The target is a DUF4406 domain-containing protein from bacteria.

Target sequence: MSNQRKRETLQVATGEVRGLKVYISGPVTGRPRRNEPAFRRAAERIRAAGHEPLVPLDVVPEGVEGWHEAMRHCLTYLPTCDAVAMLDGWEGSRGARVELIVARACGLAEMRVGGKGSAL

Starting binder: DDEEERLFFKTPEEKEKYRRLKAPIGYSEKKQKALIEEMREAIPEMVKGMKKGNLAEAKKLQKEFDAAVKKGASLQDLARIFRKVVLLFAQ

A model of the two together, with the target as the first chain:
Amino acid sequence: MSNQRKRETLQVATGEVRGLKVYISGPVTGRPRRNEPAFRRAAERIRAAGHEPLVPLDVVPEGVEGWHEAMRHCLTYLPTCDAVAMLDGWEGSRGARVELIVARACGLAEMRVGGKGSAL
Amino acid sequence: DDEEERLFFKTPEEKEKYRRLKAPIGYSEKKQKALIEEMREAIPEMVKGMKKGNLAEAKKLQKEFDAAVKKGASLQDLARIFRKVVLLFAQ
Repeated sequence: MSNQRKRETLQVATGEVRGLKVYISGPVTGRPRRNEPAFRRAAERIRAAGHEPLVPLDVVPEGVEGWHEAMRHCLTYLPTCDAVAMLDGWEGSRGARVELIVARACGLAEMRVGGKGSAL
Repeated sequence: DDEEERLFFKTPEEKEKYRRLKAPIGYSEKKQKALIEEMREAIPEMVKGMKKGNLAEAKKLQKEFDAAVKKGASLQDLARIFRKVVLLFAQ
């Protein structure tokens, strides 16, 4: 049995692997209430599945404005996660697109929440 | 790997963050090419926002990435350079 297959199985968010840290990525800028309800709904689903969500809105210090500074804070946390969950509309978000690229470069598992083909 | 960690990290916390980074694996040729192009496009965004003290190193990494692409470097090698840009940006 290959080491690659075992590592990929452990990195995939499944019912066989519990307690994964899941970074939630999606649009923030230009959305009502910074799209917080969508982030919170995703977090609830992730917790219900037995995983630990990370909501980026919670890790950016109060008073931080501007895309680069907010991303700087978020990117200290993203590589520490096991998976990334993309919210609807992520394709139009500069921040979410960068986060997905970073997640892929770091070998995070990918999942969708509340959308077509969602595992959650 | 360990040599990369020594060259780019100053504190135990920074080293620990780097150690948790994982390599991309199991990607098809099409997905590999797409990720390389996405990394190439994302680097200028991070360089634009780089703290002043890190800008020279960020530009050096950008040139290193572009050169590695031209030489046909592996996805793993390119991702390693990209992750250095990410870590530098996050400082």

Every structure and binding outcome here is a computed prediction, with no experiment behind it.

## Mutant 1

Could L21G, I25R and G26S together boost predicted binding over the starting design, our first reference?

No, predicted binding falls sharply. Binder loop residue L21 rests against target P79 and C106, while I25 and G26 have no steady partner. The mutant cannot be placed reliably. Glycine removes a hydrophobic contact and may loosen the loop, though any of the mutations could contribute.

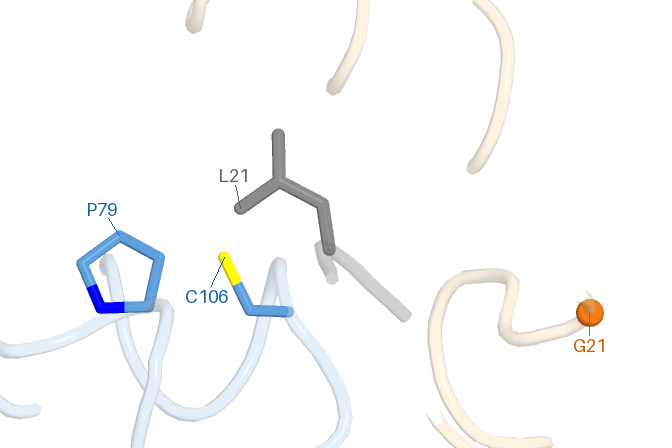
L21G overlaid on the reference pose near target P79 and C106, with the old side chain gray, the new residue orange and target residues blue. The close-ups each come from a single predicted structure, whose polar contacts are dashed; a bond that most other predictions lack is treated as absent in the text.

## Mutant 2

Compare the R20Y, K31R mutant with the reference: which is predicted to bind more tightly?

The reference, by far. Binder R20, in helix 2, only grazes target T80. K31, in helix 3, forms a salt bridge with target E110 near the like-charged R104. Arginine preserves that charge, yet no dependable pose emerges, and the contacts do not explain why.

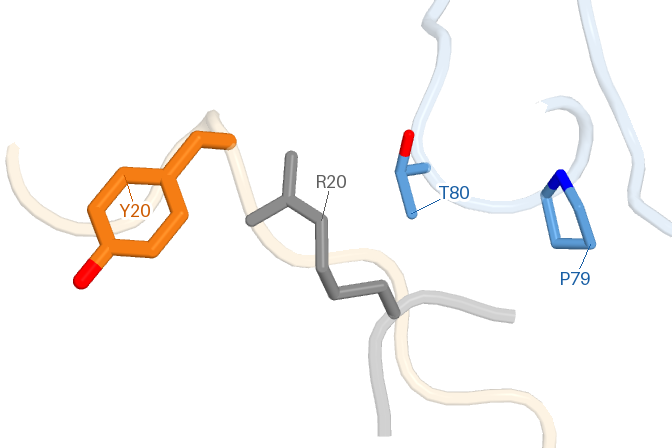
R20Y overlaid on the reference pose, with target P79 and T80.

## Mutant 3

Is modelled binding worse or better with R20Y and P24A?

Much worse, by prediction. Binder loop residue P24 lies against target A105, and the mutant has no trustworthy placement. Alanine may relax a loop that proline stiffens. R20Y is also shared with the previous mutant, making it a suspect, though it is never tested alone.

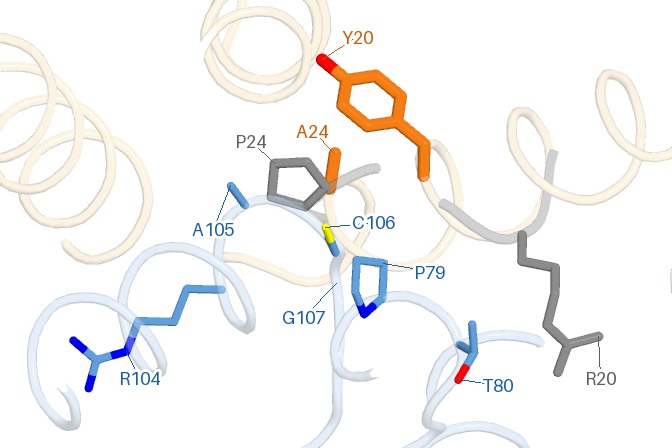
R20Y and P24A overlaid on the reference pose, near target T80, A105 and C106.

## Mutant 4

Would the Y27W, R83I mutant be predicted to bind more weakly than the reference, or more strongly?

Far more weakly, as modelled. Binder R83, in helix 5, hydrogen-bonds to the backbone of target A105 and contacts C106. Isoleucine touches target V102 and A105 but cannot make that bond. In the binder's loop, W27 skims target W90 and L100 where Y27 skimmed R104 and E110.

The pose shifts: binder F82 gains target V98, but binder E45 and G49 lose their polar links to target H68, R94 and R72. The new hydrophobic contacts apparently cannot compensate.

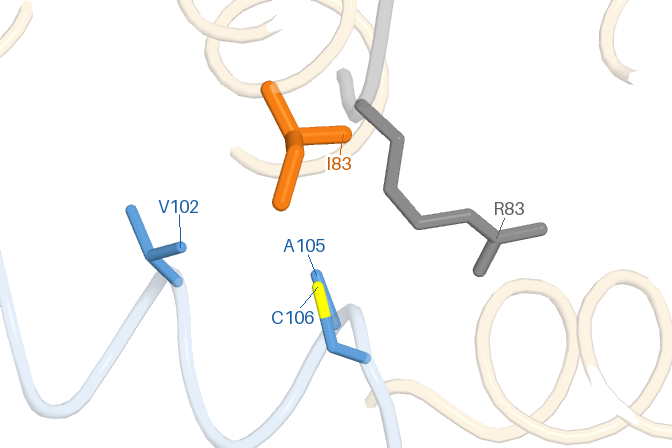
R83I beside target V102, A105 and C106.

## Mutant 5

Does combining K31E, L35F and A42L weaken or strengthen the computed association?

It is predicted to weaken it greatly. Along binder helix 3, K31 pairs with target E110, L35 leans on R104 and A42 brushes I101. The mutant finds no convincing pose. Glutamate could repel E110, or the larger side chains could crowd the interface; these effects cannot be separated.

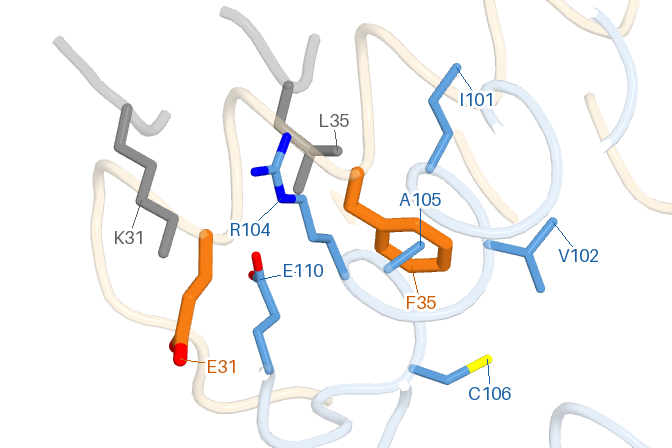
L35F and K31E overlaid on the reference pose, near target I101, R104, A105 and E110.

## Mutant 6

Could E38A, E57A and R80K improve predicted binding?

No, modelled binding drops steeply. Binder E38, in helix 3, lies against target I101 and forms a salt bridge with R104, while binder E57 and R80 make no lasting contact. With no reliable pose to inspect, the loss of E38's charge and reach is the likeliest explanation.

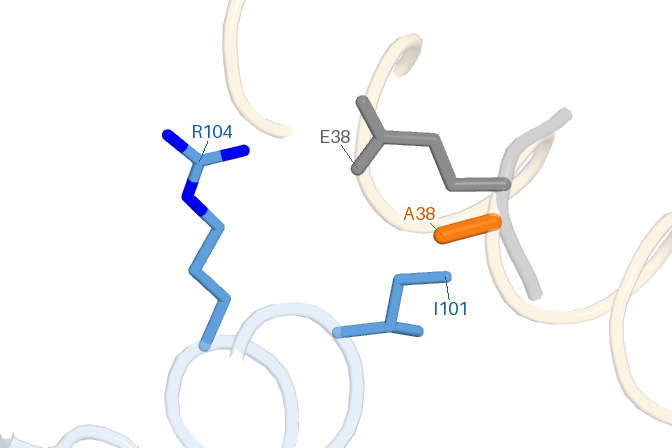
E38A overlaid on the reference pose, with target I101 and R104.

## Mutant 7

Which is expected to bind more tightly, the L21S, M39L, K48H mutant or the reference?

The reference, by a wide predicted margin. In binder helix 3, M39 just reaches target I101 and A105, and K48 grazes H68. The mutant's placement is uncertain. Small, polar serine is probably a poor substitute for binder L21 against target P79 and C106.

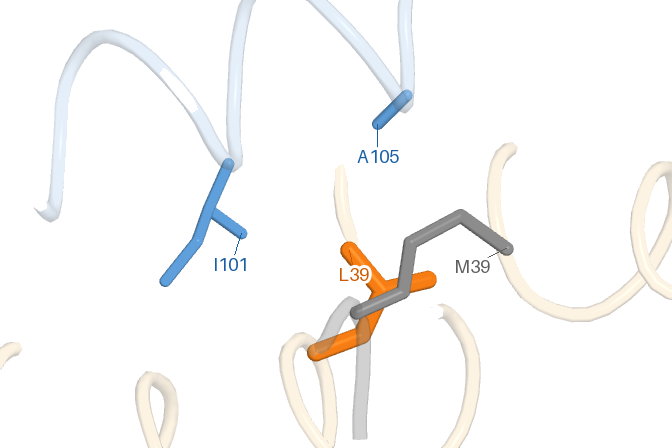
M39L beside target I101 and A105.

## Mutant 8

Is predicted binding worse or better with K17N, L21S and K51D?

Far worse, as computed. Binder K17 has no steady contact, while loop residue K51 lies against target R72 despite their like charges. Aspartate looks complementary there, but no credible complex forms. Every mutant replacing L21 has fared badly, suggesting that this leucine matters, although other mutations always accompany its loss.

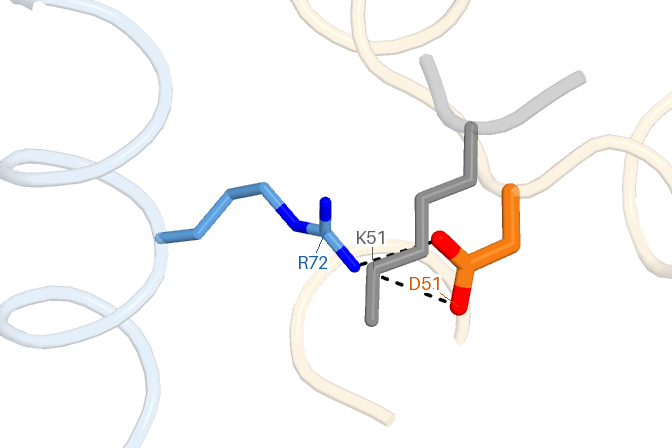
K51D beside target R72.

## Mutant 9

Would M39S with A90P make modelled binding weaker or stronger?

Much weaker, the prediction says. Binder A90, at the end of helix 5, sits against target L75, and the mutant has no well-defined pose. Proline may distort that helix end, while serine would give up M39's light hydrophobic touch on target I101 and A105.

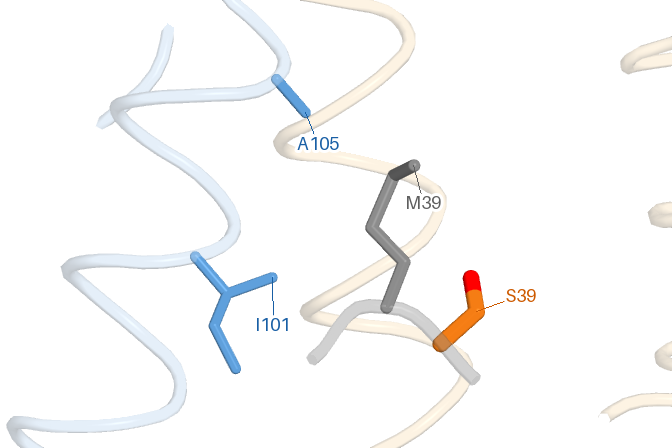
M39S overlaid on the reference pose, with target I101 and A105.

## Mutant 10

Do I25G, E38K and M39S weaken or strengthen the predicted association?

They weaken it severely in the model, which cannot settle on a pose. Lysine replaces binder E38's attraction to target R104 with likely repulsion. Binder I25 has no steady target contact, but glycine could make its loop floppier.

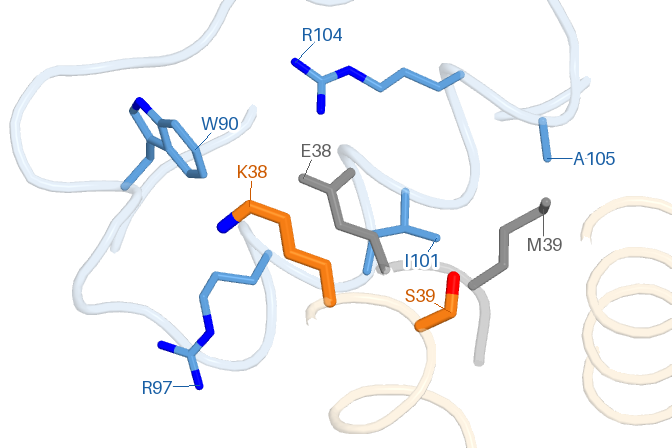
E38K and M39S near target R97, I101, R104 and A105.

## Mutant 11

Could L35I and E45T tighten computed binding?

No, a large loss is predicted. Binder E45, in helix 3, contacts target W67, hydrogen-bonds with H68 through backbone and forms a salt bridge with R94. No dependable pose remains. Short, neutral threonine cannot supply the salt bridge, and both new residues are beta-branched, which may unsettle the helix.

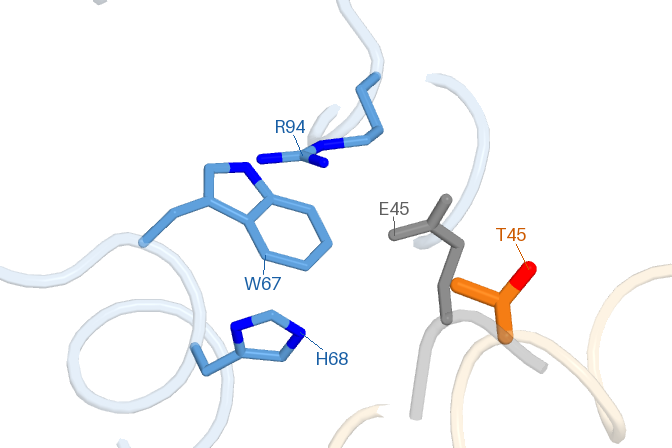
E45T beside target W67, H68 and R94.

## Mutant 12

Between the I25G, E38K mutant and the reference, which is predicted to bind more tightly?

The reference, by a long way. The pose is again unresolved, so mutant 10 did not need M39S to fare badly. Alongside the mutant carrying E38A, this suggests that target R104 favors an acidic partner at binder position 38, though I25G may contribute.

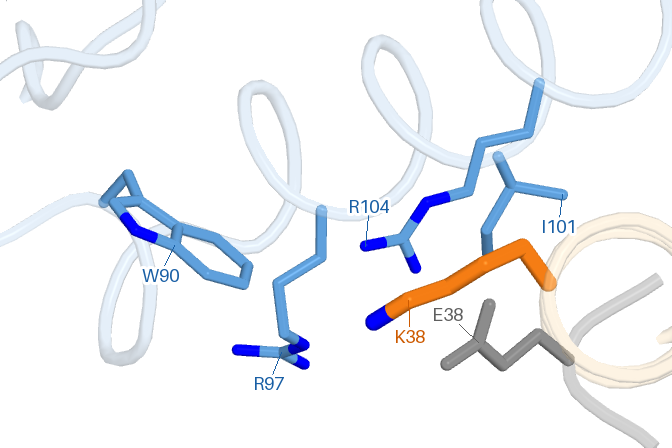
E38K overlaid on the reference pose, near target R97, I101 and R104.

## Mutant 13

Is modelled binding worse or better with E14Q and L35F?

Much better, by prediction, and this mutant becomes the reference. Binder L35 contacts only target R104, whereas phenylalanine spans I101, R104 and A105. Its broad ring plausibly covers more of that helix's nonpolar surface. In binder helix 2, Q14 drops a negative charge and now grazes target T80, so the credit may be shared. Mutant 5 also carries L35F, so the ring's apparent benefit depends on its company.

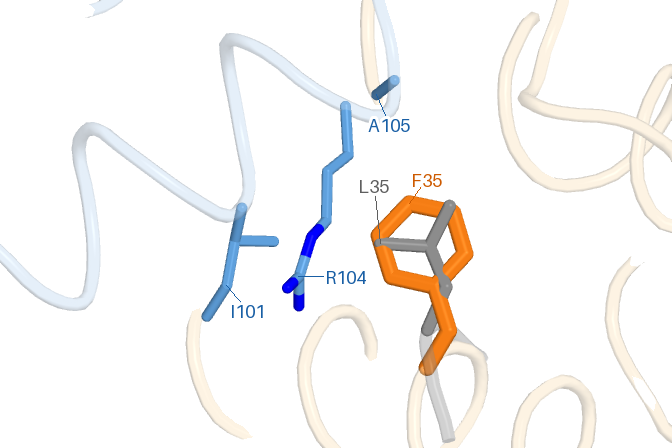
L35F beside target I101, R104 and A105.

## Mutant 14

Would the P24L, M50W, K51E mutant be expected to bind more weakly than the new reference, or more strongly?

More weakly, by prediction. Binder E51 turns a like-charge encounter with target R72 into a salt bridge, and W50, like M50, only brushes R72. However, L24 loses the contact that P24 makes with target R104 in the reference.

The pose shifts. Binder K17 gains contacts with target P79 and G107, and R20 with G107, but binder G49 and F89 lose their backbone hydrogen bonds to target R72, and F89 leaves H68. These losses seem to outweigh the gains.

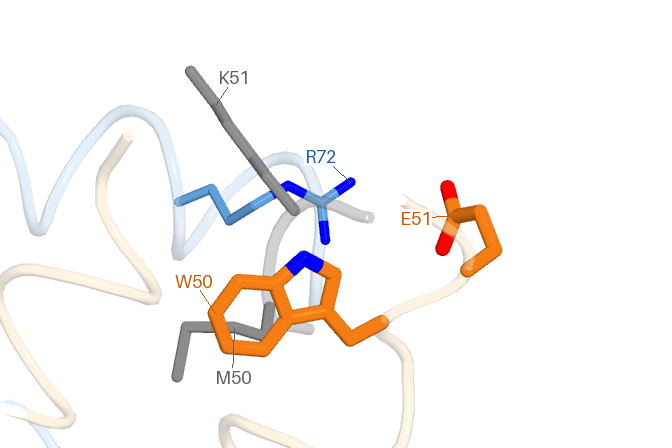
K51E and M50W beside target R72, with the old binder overlaid on the new pose.

## Mutant 15

Does pairing F9W with F35W weaken or strengthen the modelled association?

It weakens it markedly in the prediction. Binder loop residue F9 covers target P79 and T80, while F35 covers I101, R104 and A105. The mutant cannot be positioned with confidence. Tryptophan may be too bulky at either site or both.

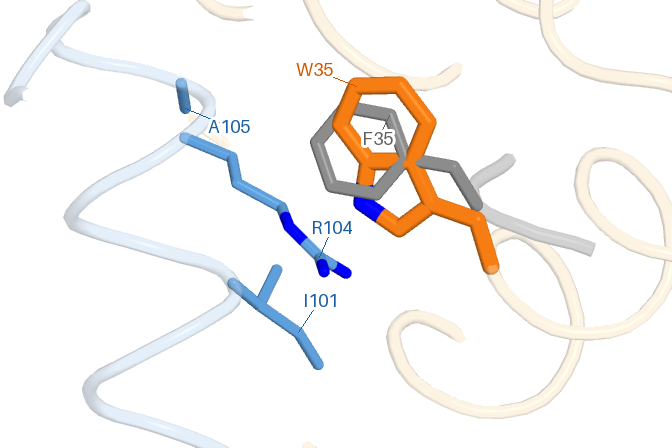
F35W beside target I101, R104 and A105.

## Mutant 16

Could P24A and F35L boost predicted binding?

No, computed binding falls a long way, leaving no reliable pose. The binder gives up both the proline against target R104 and the ring across I101, R104 and A105. Q14 remains but cannot sustain the gain in this setting. All mutants replacing P24 have lost ground, hinting that its rigidity helps.

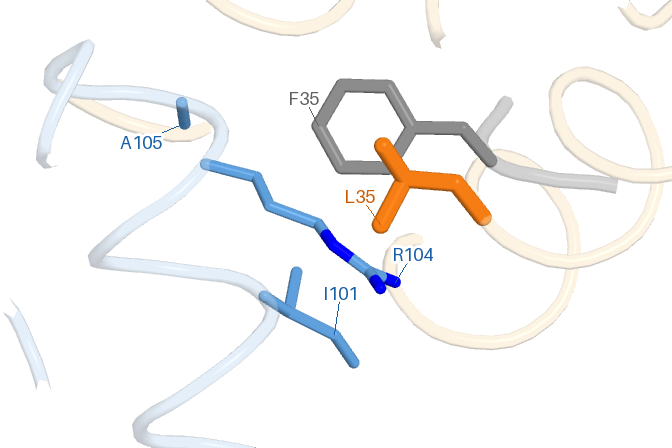
F35L beside target I101, R104 and A105.

## Mutant 17

Compare the K31R, Q76E, L87F mutant with the reference: which is predicted to bind more tightly?

The mutant, and its mutations are kept. In binder helix 5, F87 reaches target P79, where L87 had no steady contact, and position 76 stays uninvolved. Binder K31 has no steady partner in the reference, while R31 approaches the like-charged target R104, hardly an obvious benefit.

Binder K17 also gains contact with target T80 and D82, and binder F8 leaves P79. The new ring against proline is the most plausible source of the gain, but it is not tested alone.

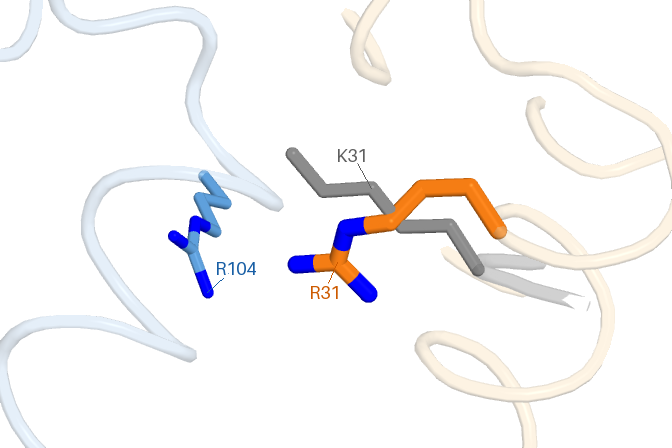
K31R beside target R104.

## What the target favors

The best design overall is mutant 17, which carries E14Q, K31R, L35F, Q76E and L87F and is predicted to bind far better than the start.

Final binder: DDEEERLFFKTPEQKEKYRRLKAPIGYSEKRQKAFIEEMREAIPEMVKGMKKGNLAEAKKLQKEFDAAVKKGASLEDLARIFRKVVFLFAQ

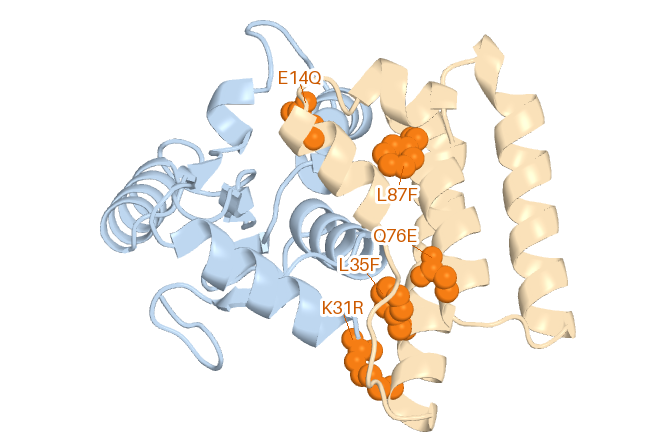
The final complex, with the target pale blue, the binder pale orange and side chains that differ from the start shown as orange spheres.

The predictions favor broad hydrophobic coverage. Binder F35 and F82 meet the target helix around I101 and A105, V86 and F89 meet the surface around L75, and F9 and F87 meet P79. In the binder's loop, leucine at 21 and proline at 24 appear worth keeping.

They also favor particular polar partners: binder glutamates at 38 and 45 for target R104 and R94, R83 for the backbone of target A105, and backbone hydrogen bonds linking binder G49 and F89 to target R72.

With the caution that every mutant combines several mutations, the predictions argue against removing those glutamates, shrinking L21, replacing P24, enlarging both F9 and F35 to tryptophan, or gaining a new contact at the cost of the established hydrogen bonds.